Target, an XRE family transcriptional regulator: MLYANCAAILSETAVELSVQMLQEMEDRREAVAARLVRIREIHGLDKKTFAERAGMTPQTYGAFENATRDLSLEAAKKLRKTYGVTLEFMYFGKIEDLPHRIATQL

Starting nanobody (VHH): QGQLVESGGGLVQPGGSLRLSCADAGDTFSKYTMAWYRQAPGKERELVARISPLGDTYYADFVKGRFTISRDNAKSTLYLQMNSLKPEDTAMYYCARFNVLTGKPSYWGQGTRVTVSA

Here is the predicted structure of the unmutated complex.
């Protein structure tokens, strides 16, 4: 009796946590996409030029800006090398180590 | 901090159109990524569309080309043109300033109601 009630309560809690986690994951992908758009706009570039200078096809890069795919570490490293943005900014919105010219335009 | 005031909601038949507006009384509208969110009864708020300061747009999959987000920085106004409306689009519609650092809306309006009656 008591174990069945506890299992039911835990099951409802697990469902609520799963929904919360799914929404958090979507927000992170969308936030990453929004940050990539801002980085590109600060550089004054269209998607094609921005992607190609970083060694990516426009199709690959576009998926990150459109939030249809998560930003890969490989792509993030290419963007860091090319544009000087940090992994911490792209993935988490942390501005501590961003180049001053980028941080002041966000 | 300014106020966001939505308008343009109402009752419309399926297949109809509405144009939502959001006036930003603040003095820095042009700096923000702006967004429309919606909340149907019993559901959580969901992103509908967003637009960057320079006009780059994103749409949720359920939009399927039916809605167009736009902004007029001179009038400090955000718009959502909604065409081919469906009963499923019935919701409160909210404009928001989108915080690119946190990935969440940083400020909400009070909302405008859209009802699409079958």

The site is largely helical, centred on target residues Glu30 to Glu41 and extending to Glu65, Asn66 and the loop around Gly93. Initially, the binder's CDR2 meets target residues including Val37, Arg38, Arg40 and Glu41, while CDR3 meets Ala34 and Arg35. Numbering is sequential along each chain and follows no antibody scheme.

All structures and effects on binding are computed rather than measured, with each outcome reflecting a structure prediction model's assessment of the interface. Each variant is made from, and compared with, the template, the best design so far.

## Variant 1: p.Ser52Asp

Predicted affinity decreases with p.Ser52Asp in CDR2. The serine hydrogen-bonds to target Glu41, whereas the variant cannot be placed reliably on the target. Aspartate probably turns that pairing into repulsion between two carboxylates.

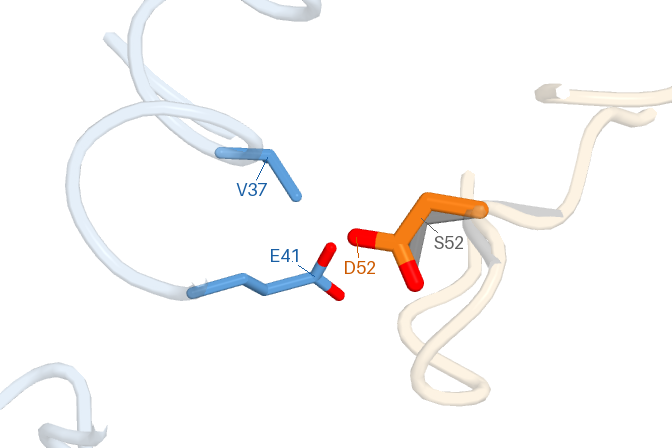
Overlay of p.Ser52Asp on the template pose, with the old side chain gray, the new one orange and target Val37 and Glu41 blue. Here and below, any dashes link polar atoms that lie close in one sampled model; the description keeps to bonds found in a majority of the models.

## Variant 2: p.Leu101Arg

The CDR3 replacement p.Leu101Arg gives a poorer predicted binder. The leucine's backbone hydrogen-bonds to target Arg35, but with arginine the binding geometry is uncertain. A second positive charge near Arg35 is plausibly unfavorable.

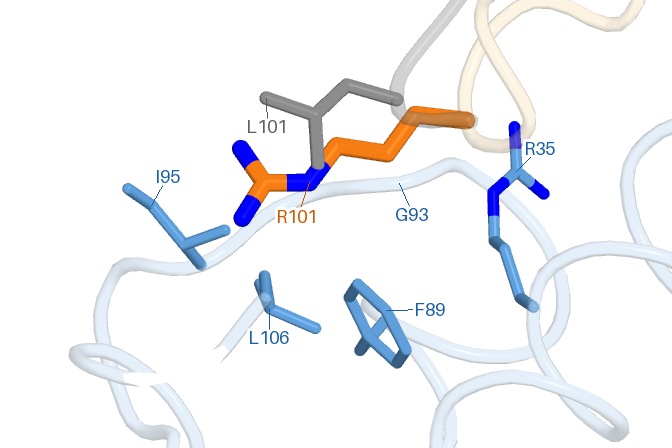
Overlay of p.Leu101Arg on the template pose, near target Arg35, Phe89 and Ile95.

## Variant 3: p.Val100Ile

With p.Val100Ile in CDR3, predicted binding is stronger, and the variant becomes the template. Isoleucine keeps valine's backbone hydrogen bond to target Arg35 and adds packing against Arg35 and Arg38, probably because its extra carbon reaches their aliphatic stems. Elsewhere, binder Leu101 gains contact with target Gly93, while framework Glu44 loses its hydrogen bond to target Gln23.

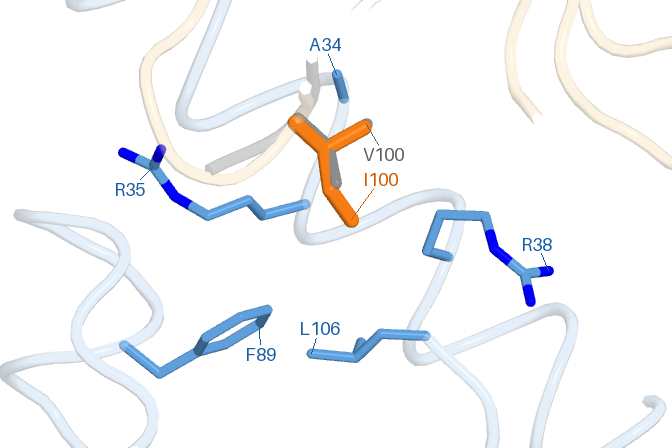
Replacement p.Val100Ile beside target Ala34, Arg35 and Arg38.

## Variant 4: p.Tyr58Asn

Predicted affinity increases with p.Tyr58Asn in CDR2, which is carried forward. In the current template, tyrosine lies against target Glu30 and hydrogen-bonds to it; asparagine contacts Asn66 instead. Binder Leu47 now meets Glu30, and binder Arg50 gains contact with target Ala33 and a hydrogen bond to the Glu65 backbone. The smaller residue may let these neighbors settle closer.

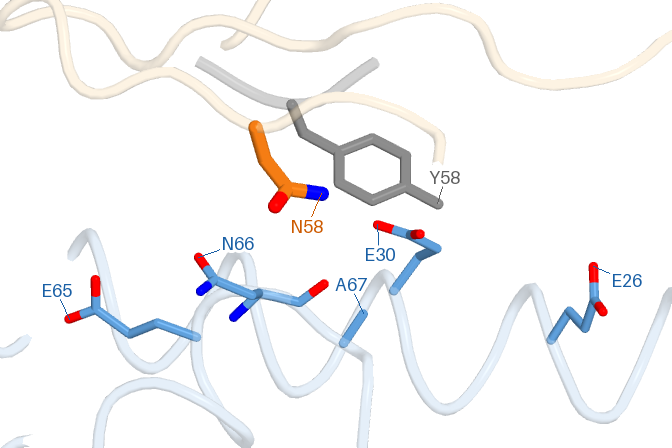
Replacement p.Tyr58Asn with target Glu30, Glu65 and Asn66.

## Variant 5: p.Gly103Ile

Predicted binding is much weaker with p.Gly103Ile in CDR3. Glycine only grazes target Asp27 and Ala31, and the variant has no dependable bound arrangement. A branched side chain may crowd the helix or distort the binder's loop.

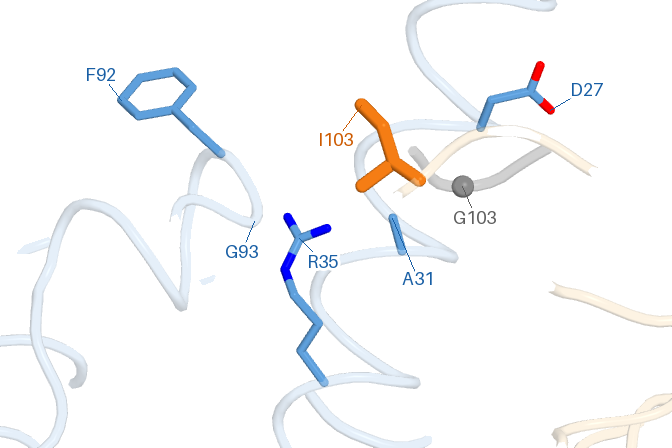
Overlay of p.Gly103Ile on the template pose, near target Asp27 and Ala31.

## Variant 6: p.Asp56Arg

The CDR2 charge reversal p.Asp56Arg yields a far poorer predicted binder. Aspartate touches target Val37 and forms a salt bridge with Arg40, although it sits near the like-charged Glu65. The variant's placement is uncertain, but arginine's length and repulsion from Arg40 are plausible causes.

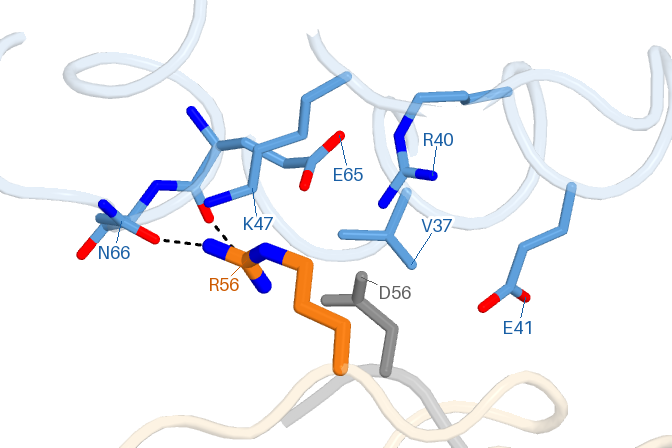
Replacement p.Asp56Arg among target Val37, Arg40 and Glu65.

## Variant 7: p.Ser52Thr + p.Leu101Asp

Predicted affinity decreases sharply with p.Ser52Thr + p.Leu101Asp. In the template, Ser52 hydrogen-bonds to target Glu41, and Leu101 engages target Arg35 and Gly93. No reliable complex emerges for the variant. Aspartate may be ill suited to leucine's packing role, or threonine's methyl group may crowd CDR2; the effects cannot be separated.

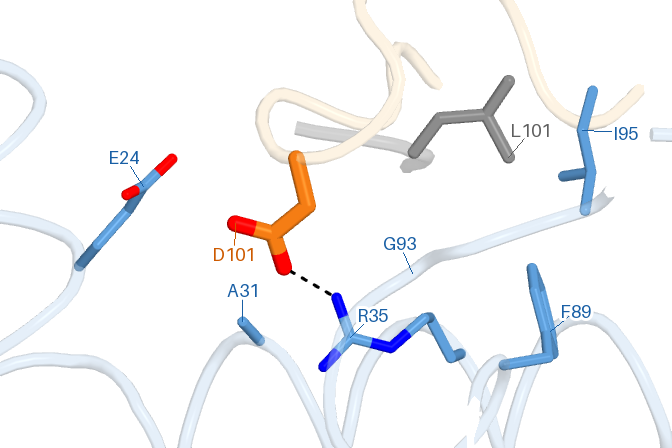
Replacement p.Leu101Asp near target Arg35, Gly93 and Ile95.

## Variant 8: p.Leu54Ile

With p.Leu54Ile in CDR2, predicted binding is far weaker. Leucine rests against target Glu41, while the isoleucine variant cannot be positioned with confidence. Branching closer to the backbone may matter, but the contacts do not explain so large an effect.

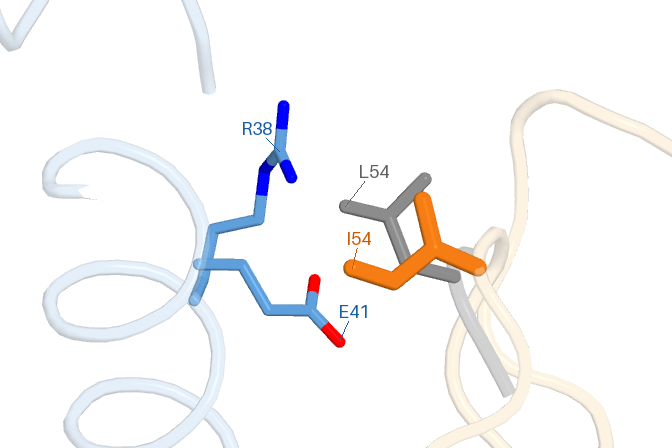
Replacement p.Leu54Ile beside target Arg38 and Glu41.

## Variant 9: p.Asp56Val + p.Gly103Arg

The variant p.Asp56Val + p.Gly103Arg is a much poorer predicted binder. It removes both the carboxylate paired with target Arg40 and the glycine near target Asp27 and Ala31, and its own contacts are uncertain. Variant 5 makes bulk at binder position 103 a suspect, but neither replacement is isolated.

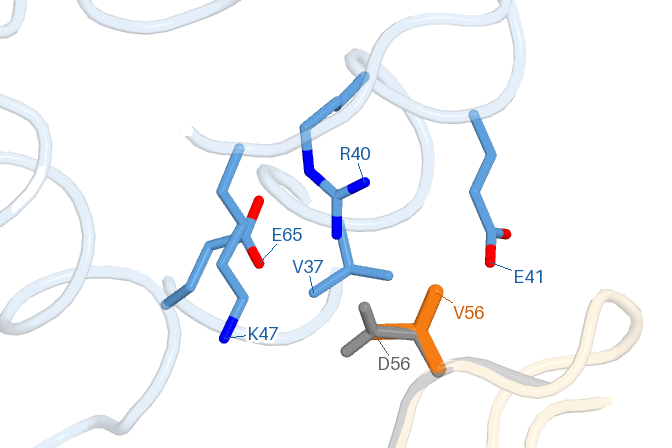
Overlay of p.Asp56Val on the template pose, near target Val37, Arg40 and Glu65.

## Variant 10: p.Asp56Ile + p.Ser106Asp

Together, p.Asp56Ile + p.Ser106Asp give a better predicted binder, and both enter the template. Ile56 gives up the salt bridge to target Arg40 but lies against Val37 and Glu41 and brings no negative charge near Glu65. The backbones of binder Leu54 and Gly55 gain hydrogen bonds to Glu41. Binder Asn58 trades packing against target Asn66 for a hydrogen bond to the Glu65 backbone, and binder Ile100 loses its packing against Arg35.

Position 106 in CDR3 makes no consistent target contact as either residue. The contacts therefore point to position 56, although no variant separates the two replacements.

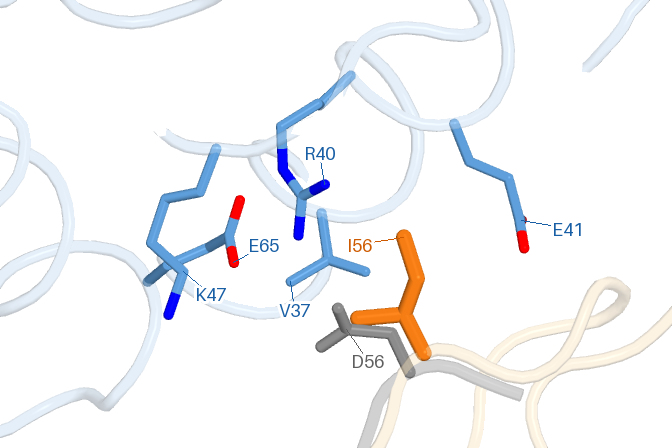
Replacement p.Asp56Ile with target Val37, Arg40, Glu41 and Glu65.

## Variant 11: p.Arg50Pro

Predicted affinity decreases greatly with p.Arg50Pro in CDR2. Arginine forms a salt bridge with target Glu30 and lies across Ala33 and Ala34; the variant has no well-defined binding mode. Proline lacks both the charge and the reach, and may also disturb the binder's strand.

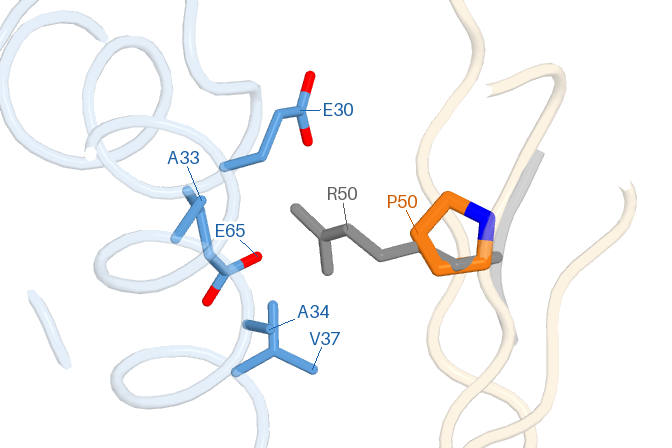
Overlay of p.Arg50Pro on the template pose, near target Glu30, Ala33 and Ala34.

## Variant 12: p.Leu54Tyr + p.Ile56Val

For p.Leu54Tyr + p.Ile56Val, predicted binding is much weaker. Both positions still touch target Glu41, and Val56 retains contact with Val37. However, binder Pro53 loses contact with target Arg38, and Gly55 loses its backbone hydrogen bond to Glu41. The larger ring, the shorter valine or both may shift CDR2.

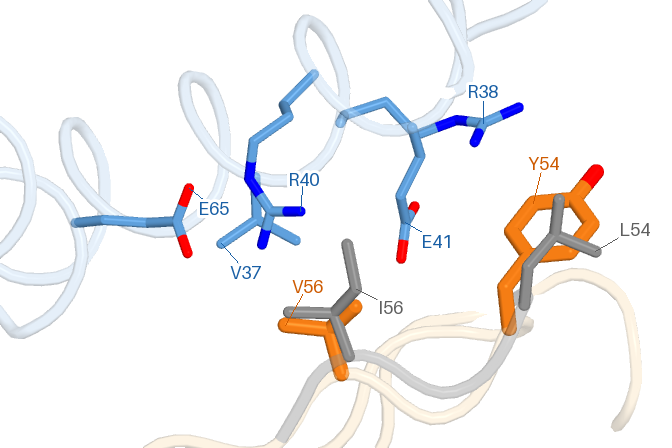
Replacements p.Leu54Tyr + p.Ile56Val beside target Val37, Arg38 and Glu41.

## Variant 13: p.Asn58Leu

A far poorer predicted binder results from p.Asn58Leu. Asparagine hydrogen-bonds to target Asn66 and the Glu65 backbone in the template, whereas leucine merely rests against Asn66. Binder Leu47 loses its contact with target Glu30, Arg50 its salt bridge, and Gly55 its bond to target Glu41. Taken with variant 4, this suggests that a compact polar residue here helps seat the surrounding interface.

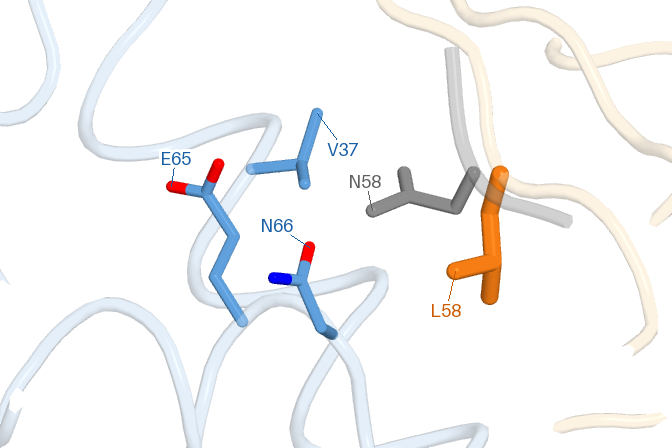
Replacement p.Asn58Leu with target Val37, Glu65 and Asn66.

## Variant 14: p.Leu101Tyr

Predicted affinity is essentially unchanged by p.Leu101Tyr, and the template keeps leucine. The backbone hydrogen bond to target Arg35 and the contact with Ile95 persist, while Phe89 replaces Gly93 as a partner. This hydrophobic patch appears to have room for a ring.

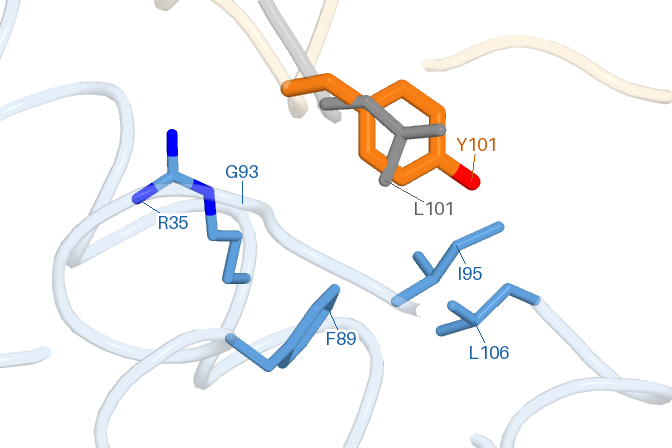
Replacement p.Leu101Tyr among target Arg35, Phe89, Gly93 and Ile95.

## Variant 15: p.Leu101Ile

The p.Leu101Ile variant is a comparable predicted binder and is not carried forward. Isoleucine preserves the interactions with target Arg35 and Ile95. Contact with Gly93 is lost, as is the bond from binder Gly55 to target Glu41, so neither seems essential.

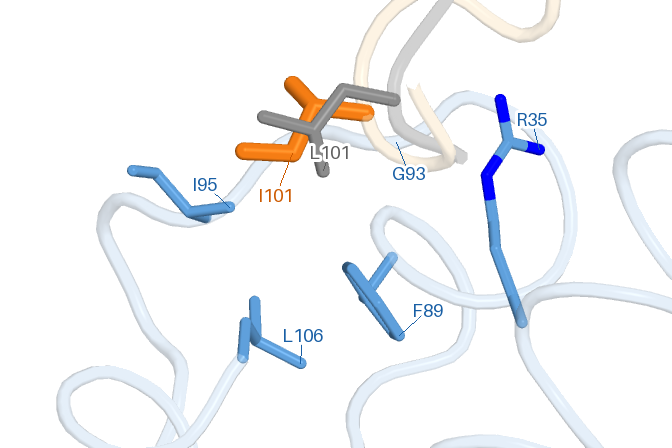
Replacement p.Leu101Ile near target Arg35, Gly93 and Ile95.

## Variant 16: p.Ser52Trp

With p.Ser52Trp, predicted binding stays about the same, and serine is retained. Tryptophan exchanges the hydrogen bond to target Glu41 for one to the Ala34 backbone and covers Ala34, Val37 and Arg38. Binder Ile56 gains a backbone bond to Glu41. Losses may offset these gains: binder Leu47 and Arg50 lose packing against target Glu30 and Ala34, respectively, and Asn58 loses its bond to target Glu65.

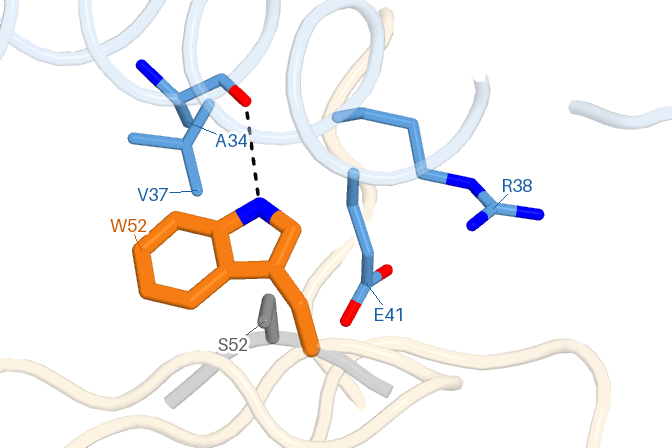
Replacement p.Ser52Trp with target Ala34, Val37, Arg38 and Glu41.

## Variant 17: p.Pro53Ile

The CDR2 replacement p.Pro53Ile leaves predicted affinity similar, so the template stands. Isoleucine lies against target Arg38 as proline does, although binder Gly55 loses its bond to target Glu41. Nonpolar contact may matter more here than proline's rigidity.

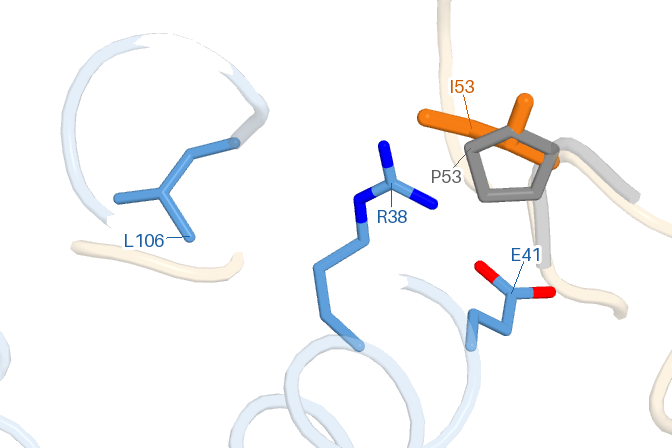
Replacement p.Pro53Ile beside target Arg38, Glu41 and Leu106.

## Variant 18: p.Gly103Trp

Predicted binding is far weaker with p.Gly103Trp. Glycine skims target Ala31 and Arg35, and the variant finds no convincing position on the target. As with isoleucine, lack of room or a strained loop is a likely explanation.

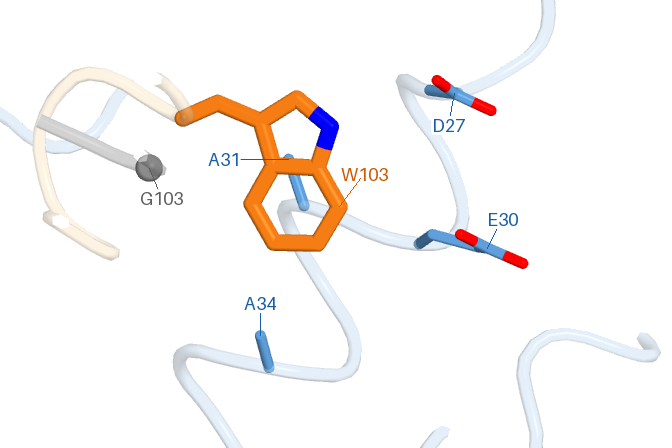
Replacement p.Gly103Trp near target Asp27, Glu30, Ala31 and Ala34.

## Final design and interface preferences

Variant 10 ranks best overall, carrying p.Asp56Ile + p.Tyr58Asn + p.Val100Ile + p.Ser106Asp. It is a far better predicted binder than the starting nanobody, and its interface is modelled with moderate confidence.

Final sequence: QGQLVESGGGLVQPGGSLRLSCADAGDTFSKYTMAWYRQAPGKERELVARISPLGITNYADFVKGRFTISRDNAKSTLYLQMNSLKPEDTAMYYCARFNILTGKPDYWGQGTRVTVSA

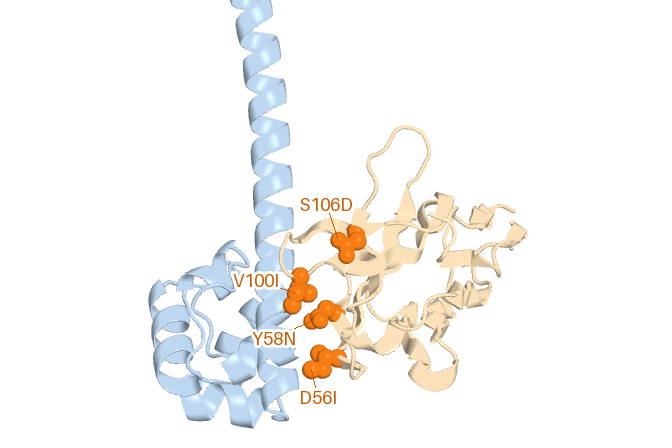
The final complex, with the target pale blue, the binder pale orange and side chains that differ from the start as orange spheres.

The predictions favor nonpolar packing along the target's Glu30 to Glu41 helix, supported by well-placed polar groups. In CDR2, this means arginine at 50 to pair with target Glu30, and a compact hydrogen-bonding asparagine at 58 facing target Glu65 and Asn66. Binder Ser52, Leu54 and Ile56 surround target Glu41, though the benefit of Ile56 is seen only alongside Asp106. Tryptophan at 52 and isoleucine at 53 are tolerated without gain.

In CDR3, positions 100 and 101 hold target Arg35 through their backbones. Isoleucine is favored over valine at 100, while leucine, isoleucine and tyrosine serve similarly at 101 against target Ile95. Binder Leu47 and Phe98 also contact the helix but are not varied.

The predictions disfavor aspartate at binder position 52, proline at 50, isoleucine at 54, arginine at 56 or 101, and tyrosine or leucine at 58. They also favor keeping glycine at 103, where every variant bearing a large side chain is a much poorer predicted binder.